Fitting an antibody to a DNA-binding protein

The site on this DNA-binding protein poses a mixed chemical problem. Its short helices and loops put acidic and basic side chains beside small hydrophobic patches and glycines that leave the backbone exposed. An antibody Fv has to accommodate them all at once.

Target sequence: MTYDQALEHFGTGRAIGDALGVTGSRVSQCRTTGGFSYPMQCVLEKESRGALVAKREDDPAQSLKKSAA

Starting Fv: VH: EVQLVESGGGLVQPGGSLRLSCAASGFTFSSYYMHWVRQAPGKGLEWVSAISSKGDRTYYADSVKGRFTISRDNSKNTLYLQMNSLRAEDTAVYYCARRNIYPYEGPYGLEVWGQGTLVTVSS VL: DIQMTQSPSSLSASVGDRVTITCQASQDIADFFNWYQQKPGKAPKLLIYDATSLQTGVPSRFSGSGSGTDFTFTISSLQPEDIATYYCQQIDSNPFTFGQGTKVEIK

Here is the predicted structure of the unmutated complex.
Amino acid sequence: MTYDQALEHFGTGRAIGDALGVTGSRVSQCRTTGGFSYPMQCVLEKESRGALVAKREDDPAQSLKKSAA
Amino acid sequence: EVQLVESGGGLVQPGGSLRLSCAASGFTFSSYYMHWVRQAPGKGLEWVSAISSKGDRTYYADSVKGRFTISRDNSKNTLYLQMNSLRAEDTAVYYCARRNIYPYEGPYGLEVWGQGTLVTVSS
Amino acid sequence: DIQMTQSPSSLSASVGDRVTITCQASQDIADFFNWYQQKPGKAPKLLIYDATSLQTGVPSRFSGSGSGTDFTFTISSLQPEDIATYYCQQIDSNPFTFGQGTKVEIK
């Protein structure tokens, strides 16, 4: 899932942070770096009960590796 | 041109009801969270309520919970505020505002506002 | 609910002066924080989002700084058209509370 998909589902950066167990500053960093790591996405998928789907191509590090290949 | 136009304000007695409307144009209404913000004469801004883009999540200030209901009709590009059990302290100009949550659509925040509609609650 | 304490409530300054307004949140809100300008009889206008980012079309004399609980809004050289009331707002969590406002006037 992308940052905007998580924000739409959870409503606020605080709510995303609560679901991940991280600070608002950490959520803000994910926003500015282009999204969540795949492990974070898996947590959000579980916390949204499957409404959000973890995708490796949505991980900013995975997008960079895929582009380099 | 992106526009929000509020209507439905007026004079009402305490205990009465009003329904405010906010007509949206110039953007994909169903993609945005929508908010109501009010301002009593000569006073500051007070956040009132918000609704998610699909309408499945609603939020209220404690001062209006149980009395006000936010809703939207995405097929008509219209936001609503049903106000029941009105009190003198609800007298204010009511603004609707669009909240962006998408990084490439503009700034995060209430970036588009209507002109406001006046609600006066008085005997 | 997160309380936003804005200071000062009003100020009067000369054209060309540097103006500083502060806003303090009752808890850490990261950079989920905005500044608005409201001229008499008009709807508010978003000036600064994410605490530091200028909205498109906003003059560069406006700036914002801070994160966490302490935020600052600055007009580097006050102009006559900057007469307005300025509001801070947190968007960390519902309800999205505003500060009480700062009325800026020209001497």

All structures and binding outcomes here come from computation, not experiment. Numbering runs sequentially along each chain, without an antibody numbering scheme. Binder residues are marked VH or VL, and unmarked residues are the target's. Each mutant is built on the running best and compared with it, beginning with the starting Fv.

1. Is binding diminished by VH Y33R with VH Y102Q? Prediction: yes, greatly. VH Tyr33 lies against Glu8 and Gly11 and hydrogen-bonds to the Glu8 backbone, while VH Tyr102 rests on Asp4. The mutant cannot be placed reliably. Losing two rings may be costly, but their effects are not separated.

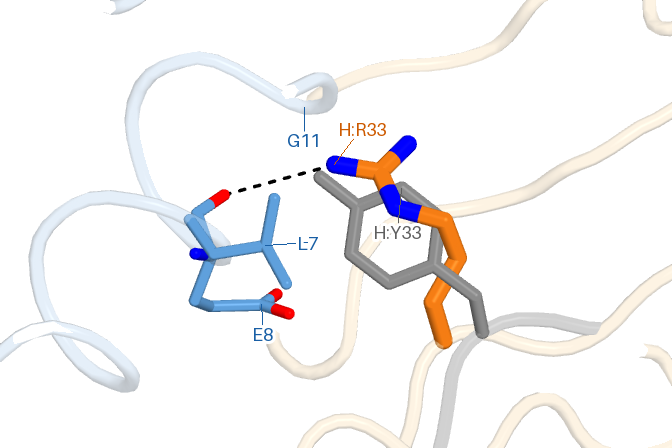
VH Y33R near Leu7, Glu8 and Gly11, with the old side chain gray, the new one orange and target residues blue. Throughout, dashed lines are the polar contacts of just the one model drawn; the text counts only contacts that most of the models share.

2. What is expected of VL F32Y? Prediction: likely much impaired binding. VL Phe32, in CDR-L1, nestles among Gly13, Gly24, Val27, Ser28 and Arg31. With tyrosine, no dependable pose emerges, perhaps because this snug patch cannot accommodate a hydroxyl at the ring's tip.

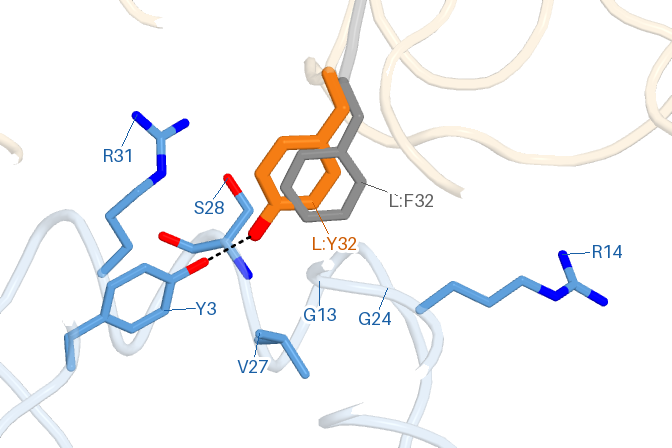
VL F32Y beside Gly13, Gly24, Val27, Ser28 and Arg31.

3. How would you describe the impact of VL D31L? Prediction: strongly negative, most likely. VL Asp31 hydrogen-bonds to Ser28 and forms a salt bridge with Arg31. Leucine can do neither, which plausibly explains why the modelled complex becomes uncertain.

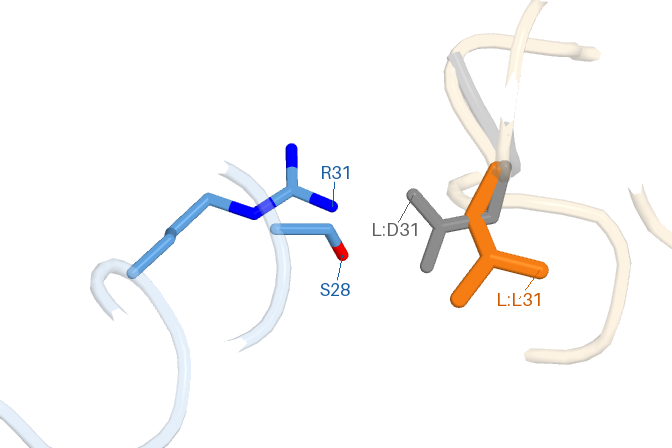
VL D31L near Ser28 and Arg31, with the mutant overlaid on the earlier pose.

4. Does VL A30T weaken binding? Prediction: yes, sharply. The methyl of VL Ala30 sits against Gly24. The mutant has no trustworthy placement, suggesting too little room for branched threonine so close to the target backbone.

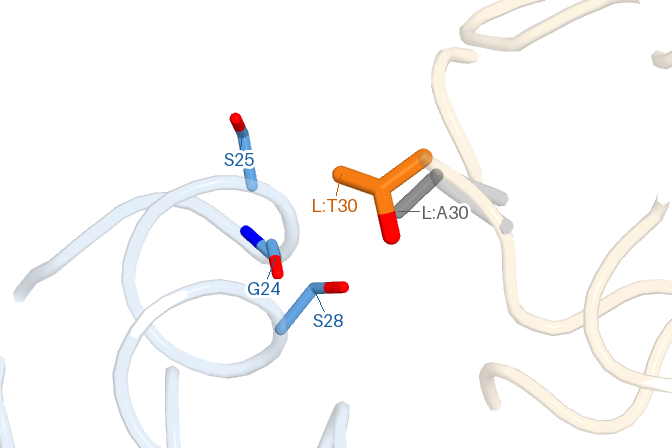
VL A30T beside Gly24, Ser25 and Ser28.

5. What outcome is expected for VH Y33M with VH Y108L? Prediction: likely far below the running best. VH Tyr33 covers Glu8 and Gly11, and VH Tyr108 in CDR-H3 covers Leu7 and Arg31. The replacements are hydrophobic but lack flat rings and hydroxyls. The pose is unresolved, and either could be responsible.

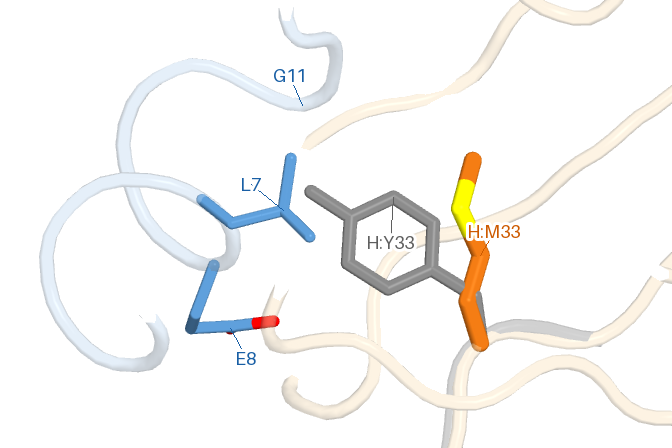
VH Y33M near Leu7, Glu8 and Gly11, with the mutant overlaid on the earlier pose.

6. What impact do VH Y102H and VL F32W have together? Prediction: positive, most likely. VH His102 only grazes Asp4. VL Trp32 keeps Gly13, Gly24 and Val27, trading Ser28 and Arg31 for Arg14. VH Pro103 and VH Tyr104 now reach Tyr3, although VL Asp92 loses its backbone hydrogen bonds. Neither substitution can take sole credit, and both enter the running best.

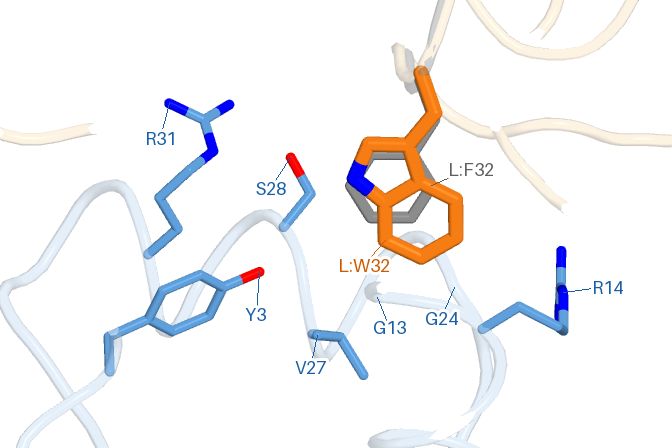
VL F32W among Gly13, Arg14, Gly24 and Val27.

7. Is binding diminished by VH Y33W with VL D92S? Prediction: yes, severely. VH Tyr33 now hydrogen-bonds to the backbones of Glu8 and Gly11, and VL Asp92 in CDR-L3 pairs with Arg14. The mutant removes both the hydroxyl and the charge, and its position on the target is unclear.

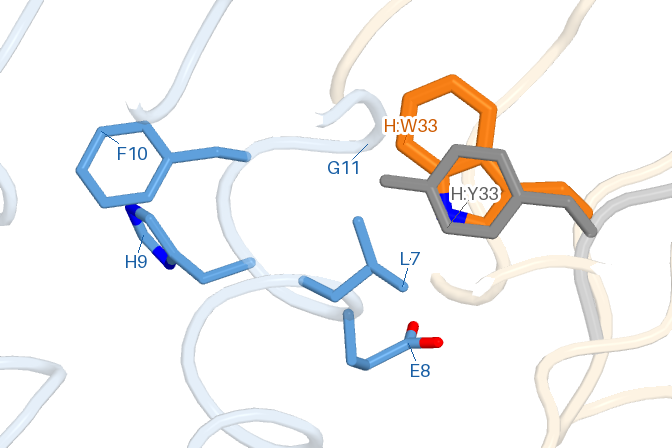
VH Y33W beside Glu8, His9, Phe10 and Gly11.

8. What is expected of VL D92S alone? Prediction: likely impaired binding. Serine gives up the salt bridge and packing with Arg14, and hydrogen bonds to Arg14 and Thr12 apparently do not compensate. The loss is smaller than in the previous mutant, suggesting that VH Y33W adds harm there.

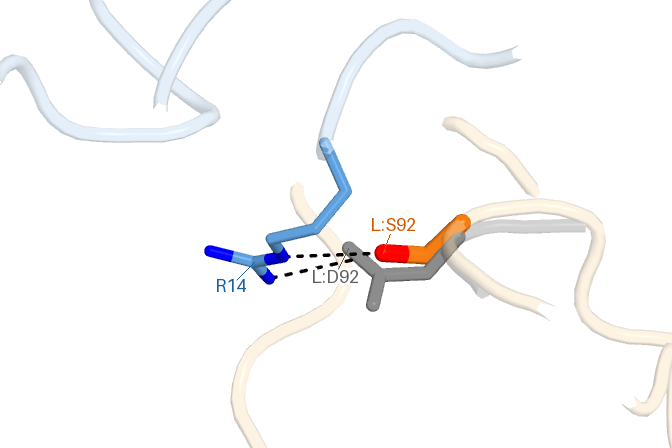
VL D92S next to Arg14.

9. How would you describe the effect of VH Y33Q with VH Y104R? Prediction: strongly negative, most likely. Besides the hold of VH Tyr33 on Glu8 and Gly11, this removes a ring touching Tyr3, Arg31 and Gly34. No reliable complex results. Arginine near Arg31 could be repelled, but the paired change leaves the cause open.

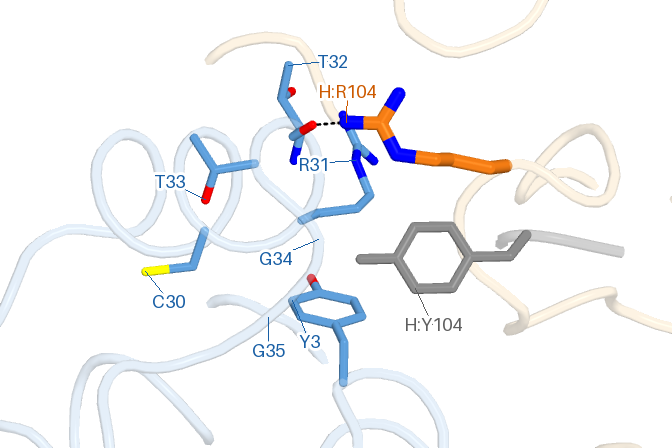
VH Y104R near Tyr3, Arg31 and Gly34.

10. Does VH P103K diminish binding? Prediction: yes. VH Pro103, in CDR-H3, fits against Tyr3, Leu7 and Arg31. Lysine offers only a backbone hydrogen bond to Asp4, and neighbouring VH Tyr104 lets go of Tyr3 and Arg31. Proline may be supporting this version of the loop.

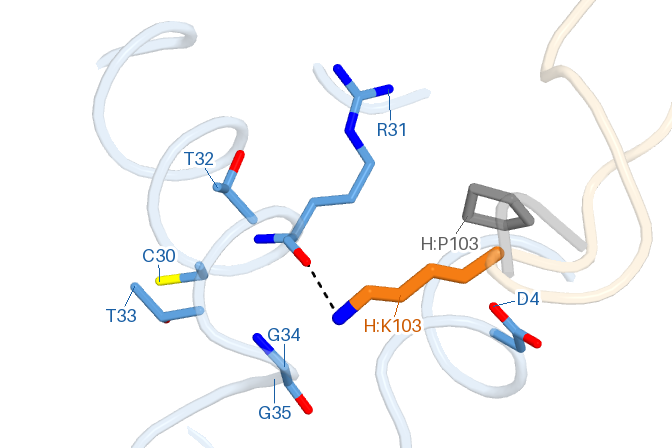
VH P103K near Asp4, Arg31 and Thr32.

11. What outcome is expected for VH E111D? Prediction: likely comparable to the running best. Neither acid has a lasting contact with the target, so shortening this CDR-H3 side chain seems to matter little. It is not kept.

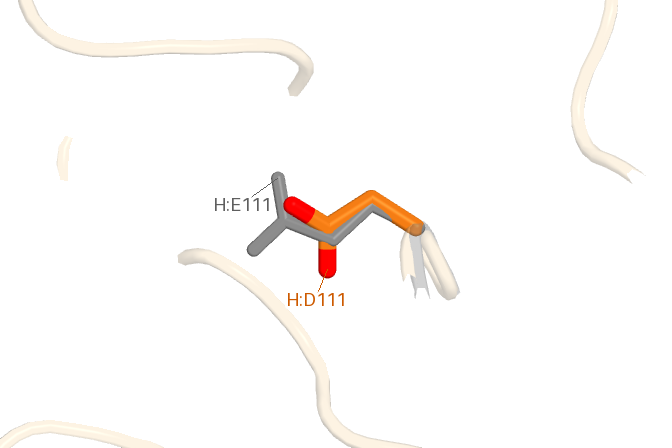
VH E111D, with no target residue near enough to draw.

12. What is the impact of VH R57K with VH H102G? Prediction: negative, most likely. The forked guanidinium of VH Arg57, in CDR-H2, suits exposed backbone, and the residue hydrogen-bonds to Glu8, His9 and Phe10. Lysine retains only His9. VH Gly102 still just brushes Asp4, while VH Pro103 and VH Tyr104 leave Tyr3. Either substitution could contribute.

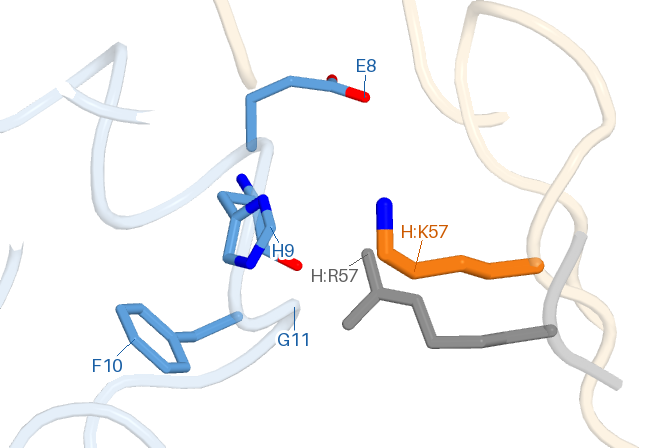
VH R57K beside Glu8, His9 and Phe10.

13. Is binding diminished by VH S52N with VH P103K? Prediction: yes. VH position 52 makes no persistent contact before or after. VH Lys103 hydrogen-bonds to Asp4 and the Arg31 backbone, but proline's packing disappears and VH Tyr104 again loses Tyr3 and Arg31, much as with VH P103K alone.

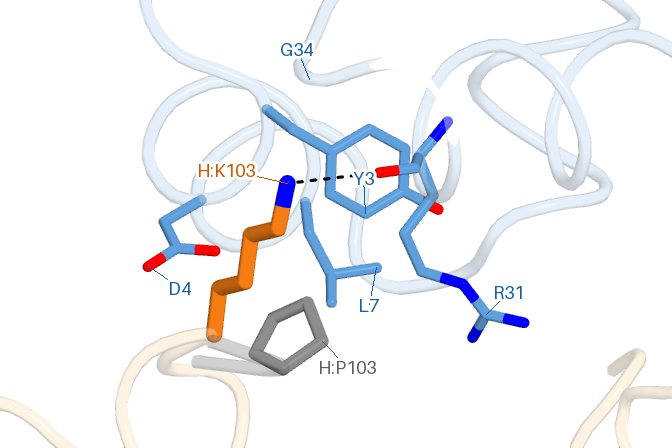
VH P103K near Tyr3, Asp4, Leu7 and Arg31.

14. What is expected of VH Y104H? Prediction: likely improved binding. Histidine drops tyrosine's Gly34 contact, keeps Tyr3 and Arg31, and adds packing and hydrogen bonds with Asp4. VH His102 also engages Asp4 and Glu8. A smaller polar ring seems to suit this acidic helix, and the mutant becomes the running best.

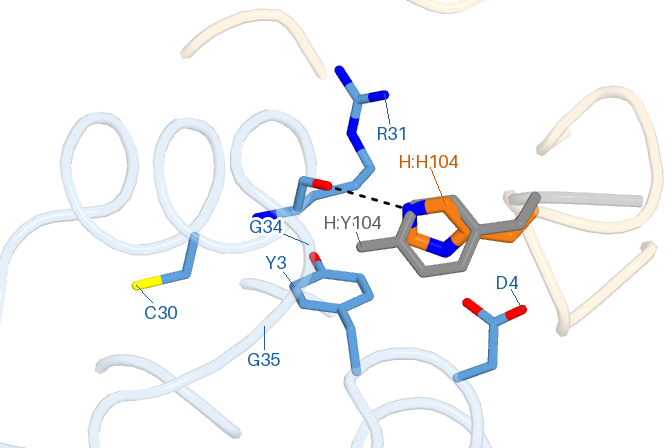
VH Y104H beside Tyr3, Asp4 and Arg31.

15. How would you describe the impact of VH P103K with VL D92S? Prediction: strongly negative, most likely. Proline's packing on Tyr3, Asp4, Leu7 and Arg31 goes, as does the Arg14 salt bridge, leaving one backbone hydrogen bond at each position. VH His102 also loses its Glu8 hydrogen bond. The two losses may compound.

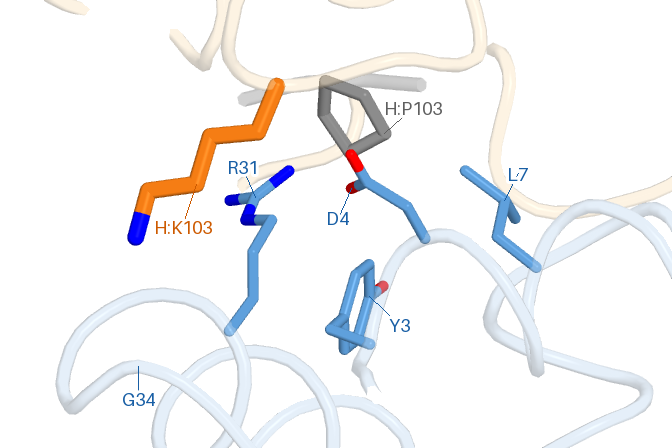
VH P103K near Tyr3, Asp4, Leu7 and Arg31.

16. Does VL D92W diminish binding? Prediction: no, it enhances it. The Arg14 salt bridge goes, but tryptophan spreads across Gly13, Arg14 and Gly24 and forms a backbone-to-backbone hydrogen bond with Arg14. A broad ring can apparently repay the lost charge where serine cannot. This substitution is carried forward.

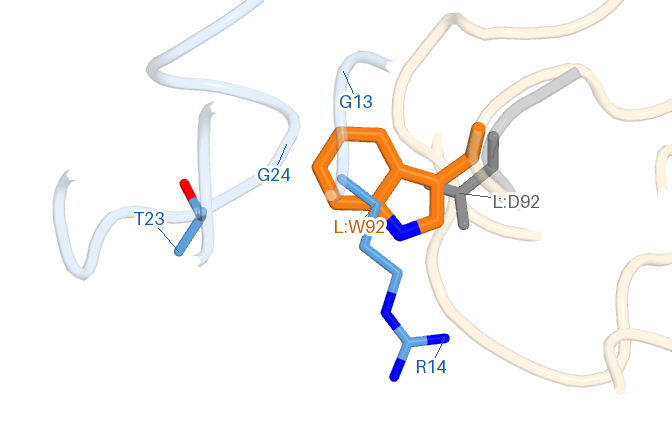
VL D92W beside Gly13, Arg14 and Gly24.

17. What outcome is expected for VH P103K with VL W32F? Prediction: likely improved over the running best. Restored VL Phe32 loses tryptophan's hydrogen bond to Gly24 but regains Ser28 and Arg31. VH Lys103 trades proline's packing for hydrogen bonds to Asp4 and the Thr32 backbone. VH Tyr108 picks up Tyr3, Asp4 and Arg31, while VH His102 withdraws. Lysine's earlier showings suggest a dependence on context, though neither substitution is isolated here. Both are kept.

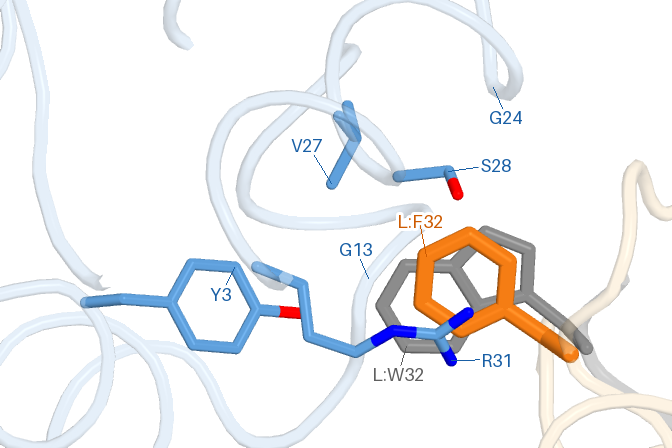
VL W32F among Gly13, Val27, Ser28 and Arg31.

This last mutant is the best overall, with a confidently modelled interface and predicted binding far better than the start. It carries VH Y102H, VH P103K, VH Y104H and VL D92W, although neither histidine keeps a steady target contact.

Final Fv: VH: EVQLVESGGGLVQPGGSLRLSCAASGFTFSSYYMHWVRQAPGKGLEWVSAISSKGDRTYYADSVKGRFTISRDNSKNTLYLQMNSLRAEDTAVYYCARRNIHKHEGPYGLEVWGQGTLVTVSS VL: DIQMTQSPSSLSASVGDRVTITCQASQDIADFFNWYQQKPGKAPKLLIYDATSLQTGVPSRFSGSGSGTDFTFTISSLQPEDIATYYCQQIWSNPFTFGQGTKVEIK

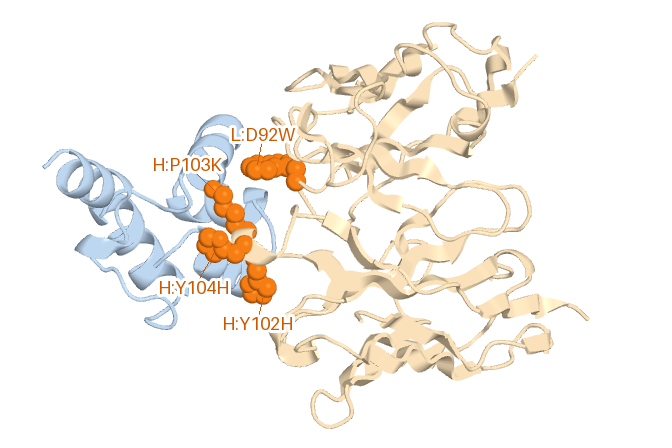
The final complex, with the target pale blue, the binder pale orange and side chains that differ from the start as orange spheres.

What does this target want from a binder? The predictions favor aromatic rings over the surface around Gly13, Arg14, Gly24 and Val27: tryptophan at VL 92 and phenylalanine at VL 32, where tryptophan also serves in some designs. They favor a small VL Ala30 against Gly24, and an acidic VL Asp31, joined by VL Asp50, facing Arg31.

From Glu8 to Gly11, the favored designs offer hydrogen bonds through VH Tyr33, VH Ser53, VH Arg57 and VH Arg99, mostly to the backbone. VH Ile101 and VH Tyr108 cover Leu7, and CDR-H3 supplies polar partners for Asp4.

The predictions disfavor tyrosine at VL 32, threonine at VL 30, leucine at VL 31 and serine at VL 92. Replacing VH Tyr33 looks risky, though it is only tested alongside other substitutions. Lysine at VH 103 is favored only in the final combination, so it should be judged together with its surroundings.